# Changing a minibinder against dihydrofolate reductase

Our target was dihydrofolate reductase from Dialister.

Target sequence: MSLSIIVARAANGVIGNDNKLIWHLPDDLKIFKSRTMGRPIIMGRKTFESLPKMLPGRVHYVLTGNRAYSVPEGVYVFHTVKELLSALPEGENFIIGGEKTYEAMFPYADKMYITEIEKEYDGDAVFPSFRKEEWKETESVMGKGDPVHRFVTYERVRG

Starting binder sequence: DEEDELAEEVAKEHNKVVDLLDKKIKKTKDKKLRKKLKDIKDEIISLSNKLAFKMLIGESIEDTADELYKAFDKARKILAQ

The predicted pose of the binder on its target:
Amino acid sequence: MSLSIIVARAANGVIGNDNKLIWHLPDDLKIFKSRTMGRPIIMGRKTFESLPKMLPGRVHYVLTGNRAYSVPEGVYVFHTVKELLSALPEGENFIIGGEKTYEAMFPYADKMYITEIEKEYDGDAVFPSFRKEEWKETESVMGKGDPVHRFVTYERVRG
Amino acid sequence: DEEDELAEEVAKEHNKVVDLLDKKIKKTKDKKLRKKLKDIKDEIISLSNKLAFKMLIGESIEDTADELYKAFDKARKILAQ
Repeated sequence: MSLSIIVARAANGVIGNDNKLIWHLPDDLKIFKSRTMGRPIIMGRKTFESLPKMLPGRVHYVLTGNRAYSVPEGVYVFHTVKELLSALPEGENFIIGGEKTYEAMFPYADKMYITEIEKEYDGDAVFPSFRKEEWKETESVMGKGDPVHRFVTYERVRG
Repeated sequence: DEEDELAEEVAKEHNKVVDLLDKKIKKTKDKKLRKKLKDIKDEIISLSNKLAFKMLIGESIEDTADELYKAFDKARKILAQ
């Protein structure tokens, strides 16, 4: 079992505002779909509720403190990180947000796929800060279009 | 492919039109015109979110792209006022 963060963030660390499109990056959406297809996606309640419908081919794992939270058939709900980690299948599992879920799951992530957007945006959610000496940049590819962005892979430094 | 090119064209036009709208909103003191500018901006953002979600679930974006181009045309007419 492995845990990967997948996130797009602005130059000032902003990752979202629940009711507004911050950026429109078609190539980022394609990469997100390609990486997550057939894999579990882990999210908080607000992120799950923001989806107009479930994403095909991806099993949804929702982390929430609300023990009465009800979900459709085929969605899994967990109330602690420990419970969620114990239930994850073998292979790569993707943390897709939001802010509180990134914060809670960050200590357990082995890899981060970060779309680094070279523009600052206003927003109400930010990605957790991290020490770059604790992570190795293993891949960096320029994205296509505006705003300027790079698809960067970080792997956690062990030992 | 053809849908990838369409998505890129729409994203490029979205950015151009939203930038023009934001600049005009800043300069506009007339309440009625300012509301028209804000309303069309909100419509464009909503349609772009719908298009992005269709890409995520593998649905065709053509109908939503057509709606966006109509909204872009509407925005440019309001900008000319």

Every structure and binding effect here was computed rather than measured, so any of them could be mistaken.

## Step 1: I45W+L56Q

We began with I45W+L56Q, both in the binder's second helix, and the pair was predicted to impair binding. I45 had only grazed target L21, whereas tryptophan lay against target L21, I22 and W23. L56 had rested on target L29 and F32. Glutamine kept the F32 contact but met L29 through a hydrogen bond to its backbone.

A polar amide may have been a poor substitute for leucine on that greasy surface, though the tryptophan could also have been responsible. The starting design remained the running best.

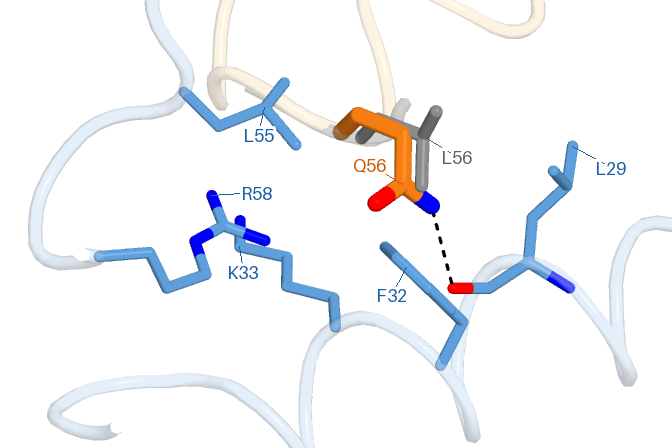
L56Q beside target L29, F32, K33, L55 and R58, with the old side chain in gray, the new one in orange and the target's residues in blue. Here and below, any dashes link polar atoms that lie close in one sampled model; the text counts only contacts that most of the models share.

## Step 2: N49I

N49I, also in the second helix, left predicted binding about the same. Asparagine had leaned on target L21, and isoleucine did likewise. You might expect a hydrophobic side chain to be better company for a leucine, but it found no new partner, and N49 stayed.

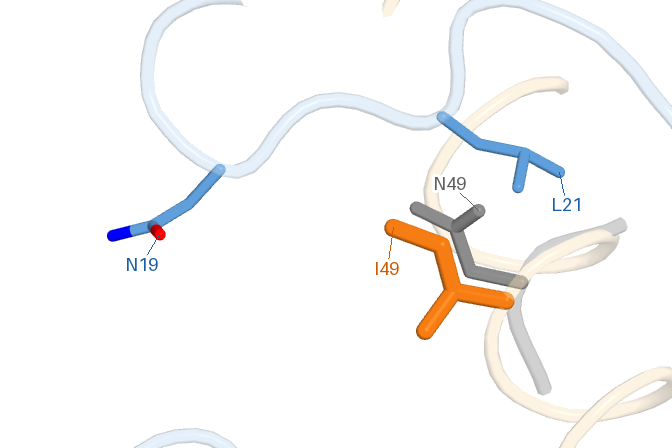
N49I with target N19 and L21.

## Step 3: S46D

With S46D, the design was predicted to bind far more tightly. This second-helix serine had made no lasting contact with the target, while the negatively charged aspartate formed a salt bridge with target K20.

The effect reached the binder's first helix too. There, H14 gained a hydrogen bond to the backbone of target I22 and settled against target W23, while N15 gained one to the backbone of target H24. Plausibly, the new charge pair helped seat the binder along this whole target loop. S46D went into the running best.

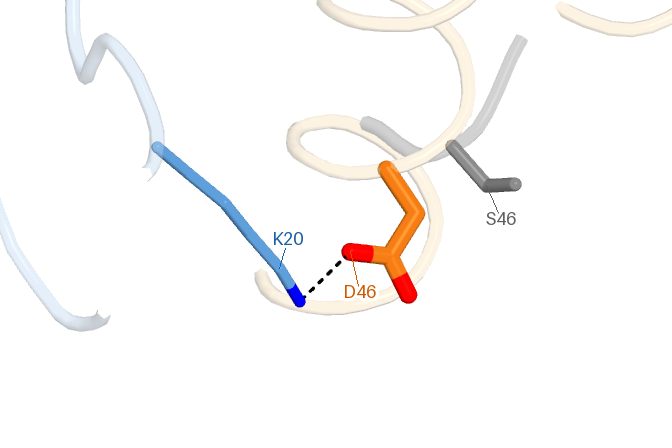
S46D with target K20.

## Step 4: N49W

Next came N49W, which was predicted to impair binding. Notice that the surroundings had shifted: with D46 in place, binder N49 touched target K20 and hydrogen-bonded to the backbone of target L21. Tryptophan reached target L21 and P52 but gave up that bond, and binder H14 lost its hold on target I22 and W23.

The large ring seems to have disturbed a fit that the small amide supported. The running best kept N49.

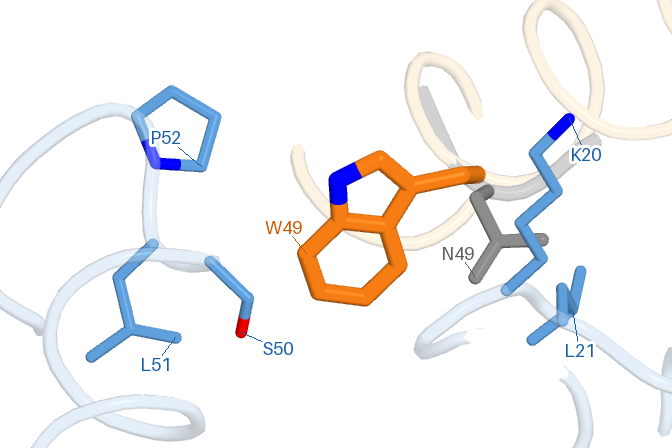
N49W among target K20, L21, S50, L51 and P52.

## Step 5: D19Y+G58Q

The design carrying D19Y+G58Q was predicted to bind more weakly. In the first helix, D19 had formed a salt bridge with target K119, which the uncharged tyrosine merely lay against. In a binder loop, glutamine at 58 made fuller contact with target K33 than glycine had, while neighboring L56 lost its backbone hydrogen bond to target R58.

The cost could have come from losing either the charge pair or glycine's flexibility. Neither change was kept.

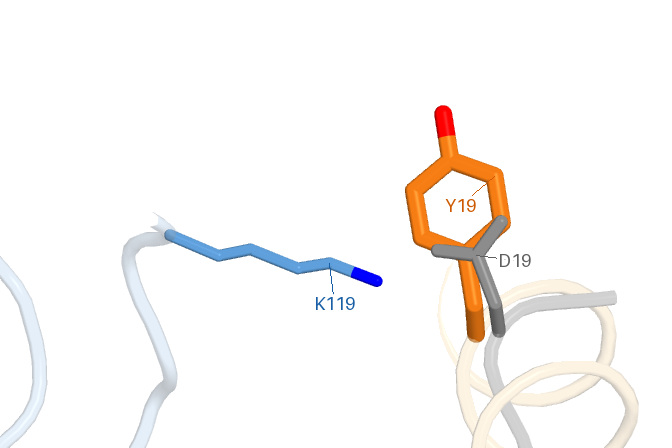
D19Y with target K119.

## Step 6: E8L+F53L

E8L+F53L, one change in each helix, was predicted to impair binding severely. F53 had spread its ring across target L51, P52, K53 and L55, and of these, leucine reached only P52. E8 had paired with the charge of target K144, whereas leucine there just brushed target P26. Binder H14 also came away from target I22, W23 and H24.

That broad patch probably suited an aromatic ring, but with a salt bridge removed at the same time, we could not divide the blame. Both changes were dropped.

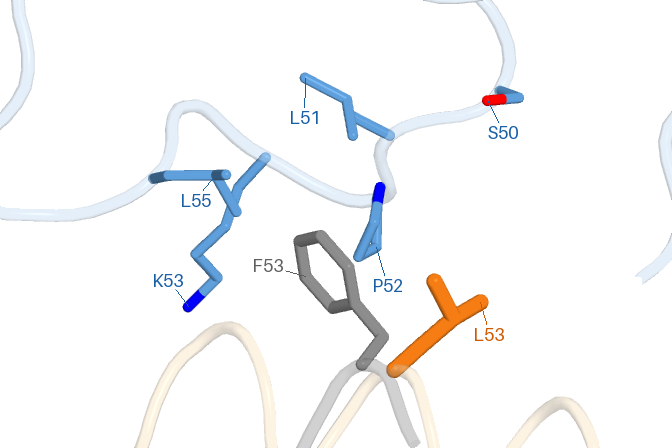
F53L with target S50, L51, P52, K53 and L55.

## Step 7: M55E

M55E, near the end of the second helix, was predicted to improve binding. Methionine had lain against target P26 and L29. Glutamate kept the L29 contact and added a hydrogen bond to target H24, which binder L51 now touched as well.

Glutamate may have suited this spot because its short carbon stem can rest on a leucine while its tip accepts a bond from histidine. The gain came even though binder L56 lost its backbone bond to target R58. M55E joined S46D in the running best.

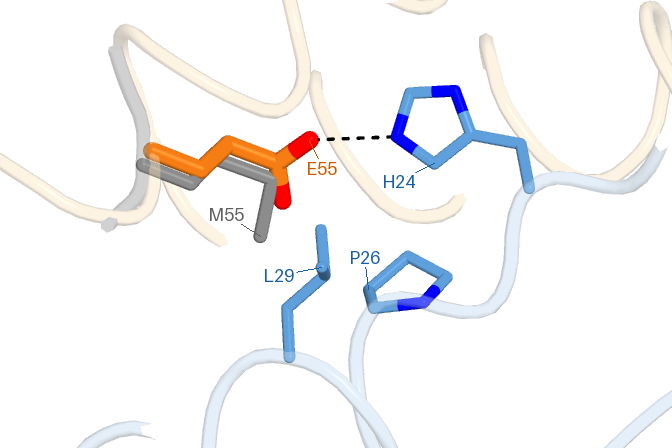
M55E beside target H24, P26 and L29.

## Step 8: L56K

One residue along, L56K gave a design predicted to bind far more weakly. Lysine touched target L29 and F32 just as leucine had, so the contacts alone did not explain the drop.

Chemistry suggested a reason: a charged group pays to shed water, and a hydrophobic patch offers little in return. That reading also fitted the polar glutamine in step 1. The running best retained L56.

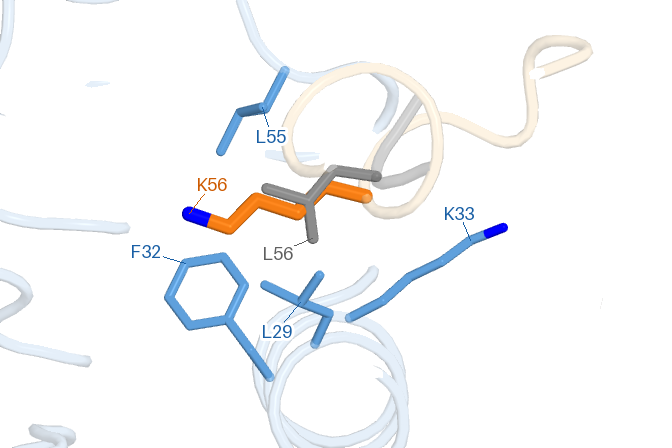
L56K beside target L29, F32, K33 and L55.

## Step 9: H14F+A52I

With H14F+A52I, the binder was predicted to bind more tightly. In the first helix, phenylalanine gave up histidine's hydrogen bond to the backbone of target I22 but lay across target I22, W23 and H24. In the second, alanine had reached only target L29, while isoleucine added target L21 and H24. Binder L51 lost its contact with that histidine.

Both changes put more nonpolar surface against the same target loop, which probably helped, although neither was tried alone. Both entered the running best.

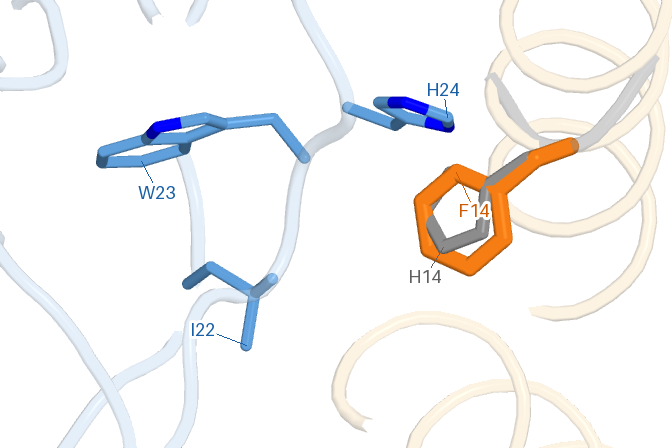
H14F with target I22, W23 and H24.

## Step 10: E55Y

E55Y was predicted to impair binding. Tyrosine kept the contact with target L29, reached target K30 and made a backbone hydrogen bond to target K33, but glutamate's bond to target H24 was gone. Next door, binder L56 regained its backbone bond to target R58 and slipped off target L29.

Binder S48 did pick up a hydrogen bond to target H24, yet the gains apparently failed to make up for the glutamate and the leucine's packing. E55 stayed.

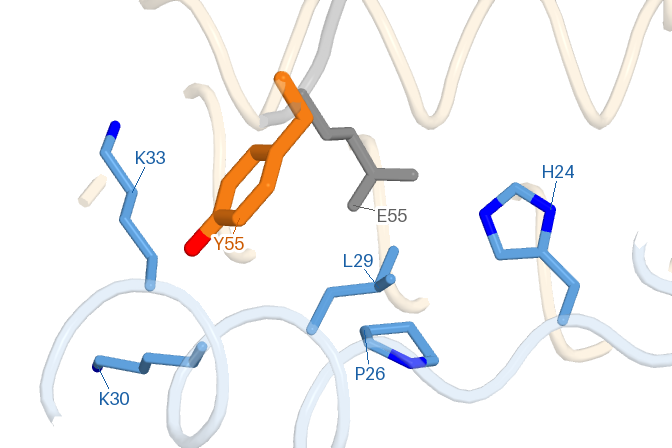
E55Y among target H24, P26, L29, K30 and K33.

## Step 11: V17I+S60D

Predicted binding was essentially unchanged by V17I+S60D. Position 17 sat in the binder's first helix and position 60 in a loop, and neither engaged the target consistently, before or after. The extra carbon and the new charge presumably had no partner across the interface. The running best stood.

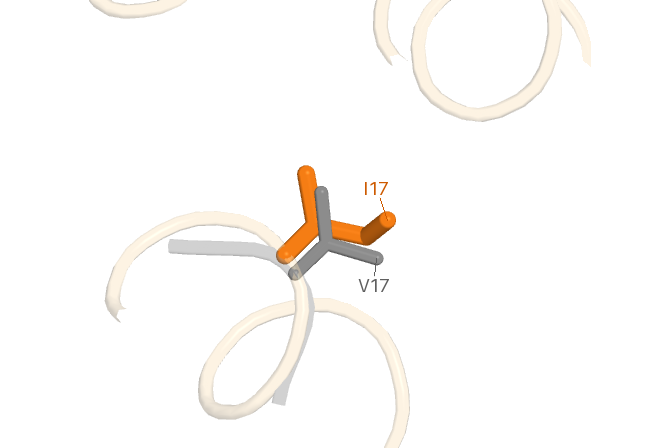
V17I, with no target residue near enough to be drawn.

## Step 12: N49M

We returned to position 49 with N49M, and this design was predicted to bind far more weakly. Methionine still touched target K20 and L21, but the hydrogen bond to the L21 backbone disappeared. Binder F14 and I45 both lost target I22, and the salt bridge to target K20 passed from binder D46 to D42.

As with tryptophan, removing the amide appeared to unsettle the surrounding contacts. Isoleucine may have been tolerated in step 2 because that backbone bond had not yet formed. The change was discarded.

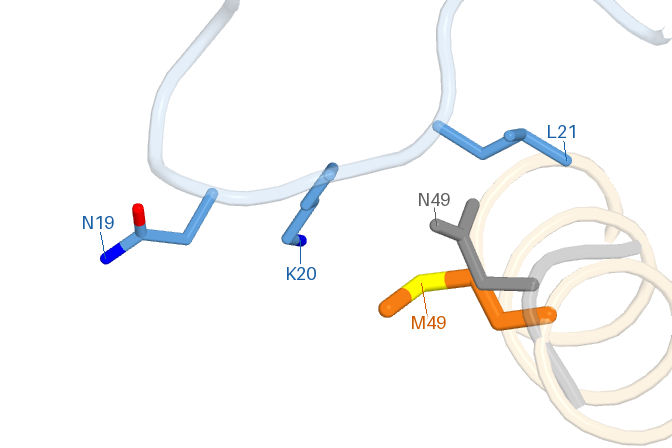
N49M with target N19, K20 and L21.

## Step 13: A11M+D46E

A11M+D46E was predicted to impair binding sharply. Both positions kept their partners: methionine in the first helix touched target H24 and P26 as alanine had, and glutamate still bridged to target K20. The losses lay elsewhere. Binder F14 left target I22, and binder N15 lost both its bond to the backbone of target H24 and its contact with target P147.

Either longer side chain could have pushed the binder out of its close fit. The running best kept A11 and D46.

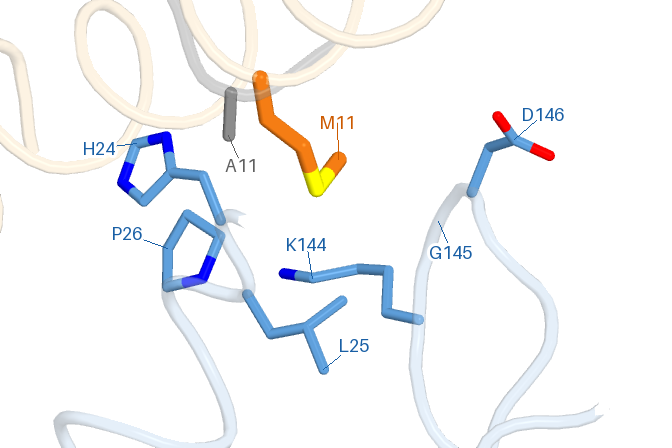
A11M among target H24, L25, P26, K144, G145 and D146.

## Step 14: D19N+E59H

D19N+E59H made little difference to predicted binding. At binder position 19, the salt bridge to target K119 became a hydrogen bond. In the binder's loop, E59 had bridged to target K53, which histidine scarcely reached.

So two salt bridges went at no evident net cost, suggesting that these charge pairs were dispensable. The outcome of step 5 was therefore hard to pin on the lost charge alone. Neither change was carried forward.

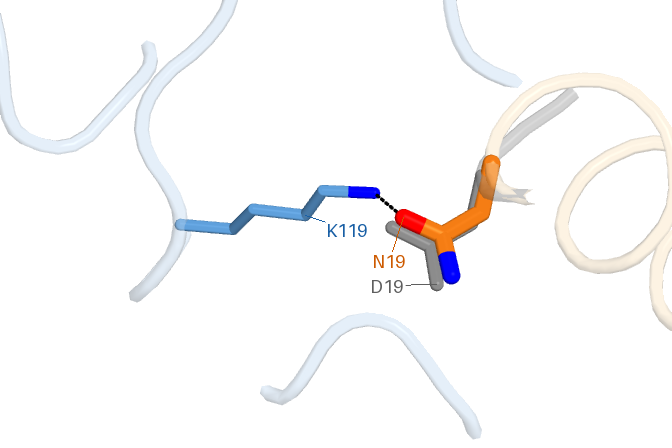
D19N with target K119.

## Step 15: I57V

After I57V, at the end of the second helix, the design was predicted to bind about as tightly as before. Isoleucine had touched target K53 and P56, while valine, one carbon smaller, kept only P56. The extra reach to the lysine seemed to matter little, and I57 remained.

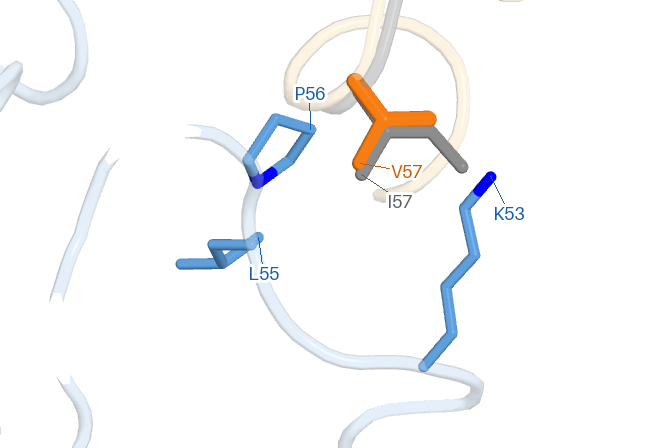
I57V beside target K53, L55 and P56.

## Step 16: A7N+E55W

With A7N+E55W, predicted binding held roughly level. Tryptophan spread over target L29, K30 and K33 but lacked glutamate's bond to target H24, and binder L56 again lost target L29. In the first helix, A7 had only skimmed target H24 and P26, whereas asparagine hydrogen-bonded to the histidine and rested on the proline. Binder E8 also gained a salt bridge to target K30.

Gains along the first helix may have offset a loss like the tyrosine's in step 10, but neither change was tested separately. The running best was unchanged.

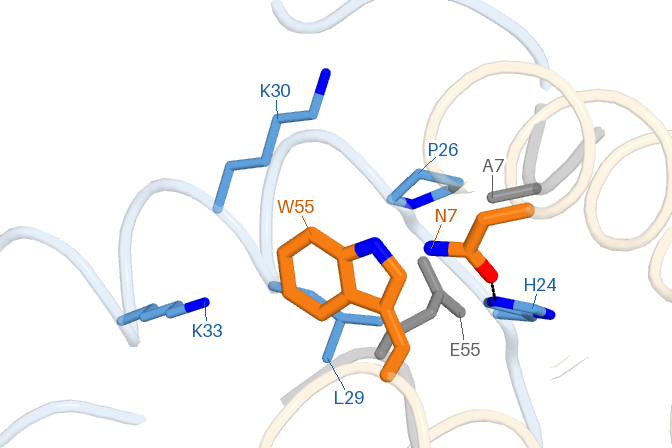
A7N+E55W with target H24, P26, L29, K30 and K33.

## H14F+S46D+A52I+M55E together

The best design overall came from step 9 and carried H14F+S46D+A52I+M55E. It was predicted to bind far more tightly than the starting design, and its interface was modelled with confidence.

Final binder sequence: DEEDELAEEVAKEFNKVVDLLDKKIKKTKDKKLRKKLKDIKDEIIDLSNKLIFKELIGESIEDTADELYKAFDKARKILAQ

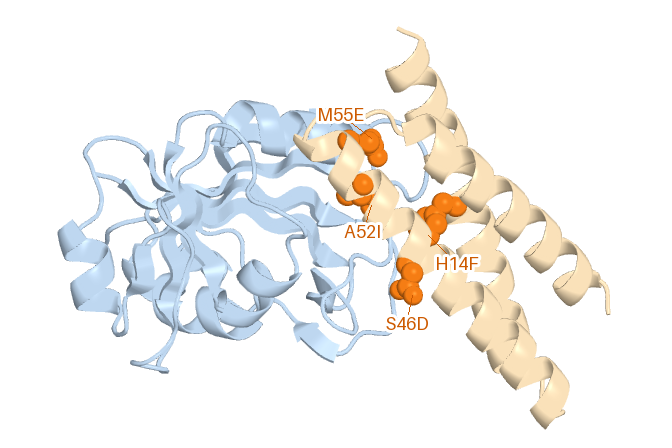
The whole final complex, with the target in pale blue, the binder in pale orange and the side chains that differ from the start as orange spheres.

So what did this target want? Along its loop from K20 to H24, the predictions favored short, well-placed polar groups on the binder: aspartate at 46 for target K20, and asparagine at 49 for the target's backbone, which binder N15 also bonded. Around them they favored nonpolar packing, supplied jointly by phenylalanine at 14 and isoleucine at 52. Further along, they favored glutamate at 55 for target H24, leucine at 56 for target L29 and F32, and probably phenylalanine at 53 for the patch around target P52.

The predictions argued against lysine at 56, tyrosine at 55, and bulky replacements for N49 once its backbone bond had formed. Paired changes also cautioned against lengthening binder residues 11 and 46, or putting leucine at 8 and 53. Throughout, an added contact seemed to be worth having mainly when the binder's fit along the target loop and against target L29 survived it.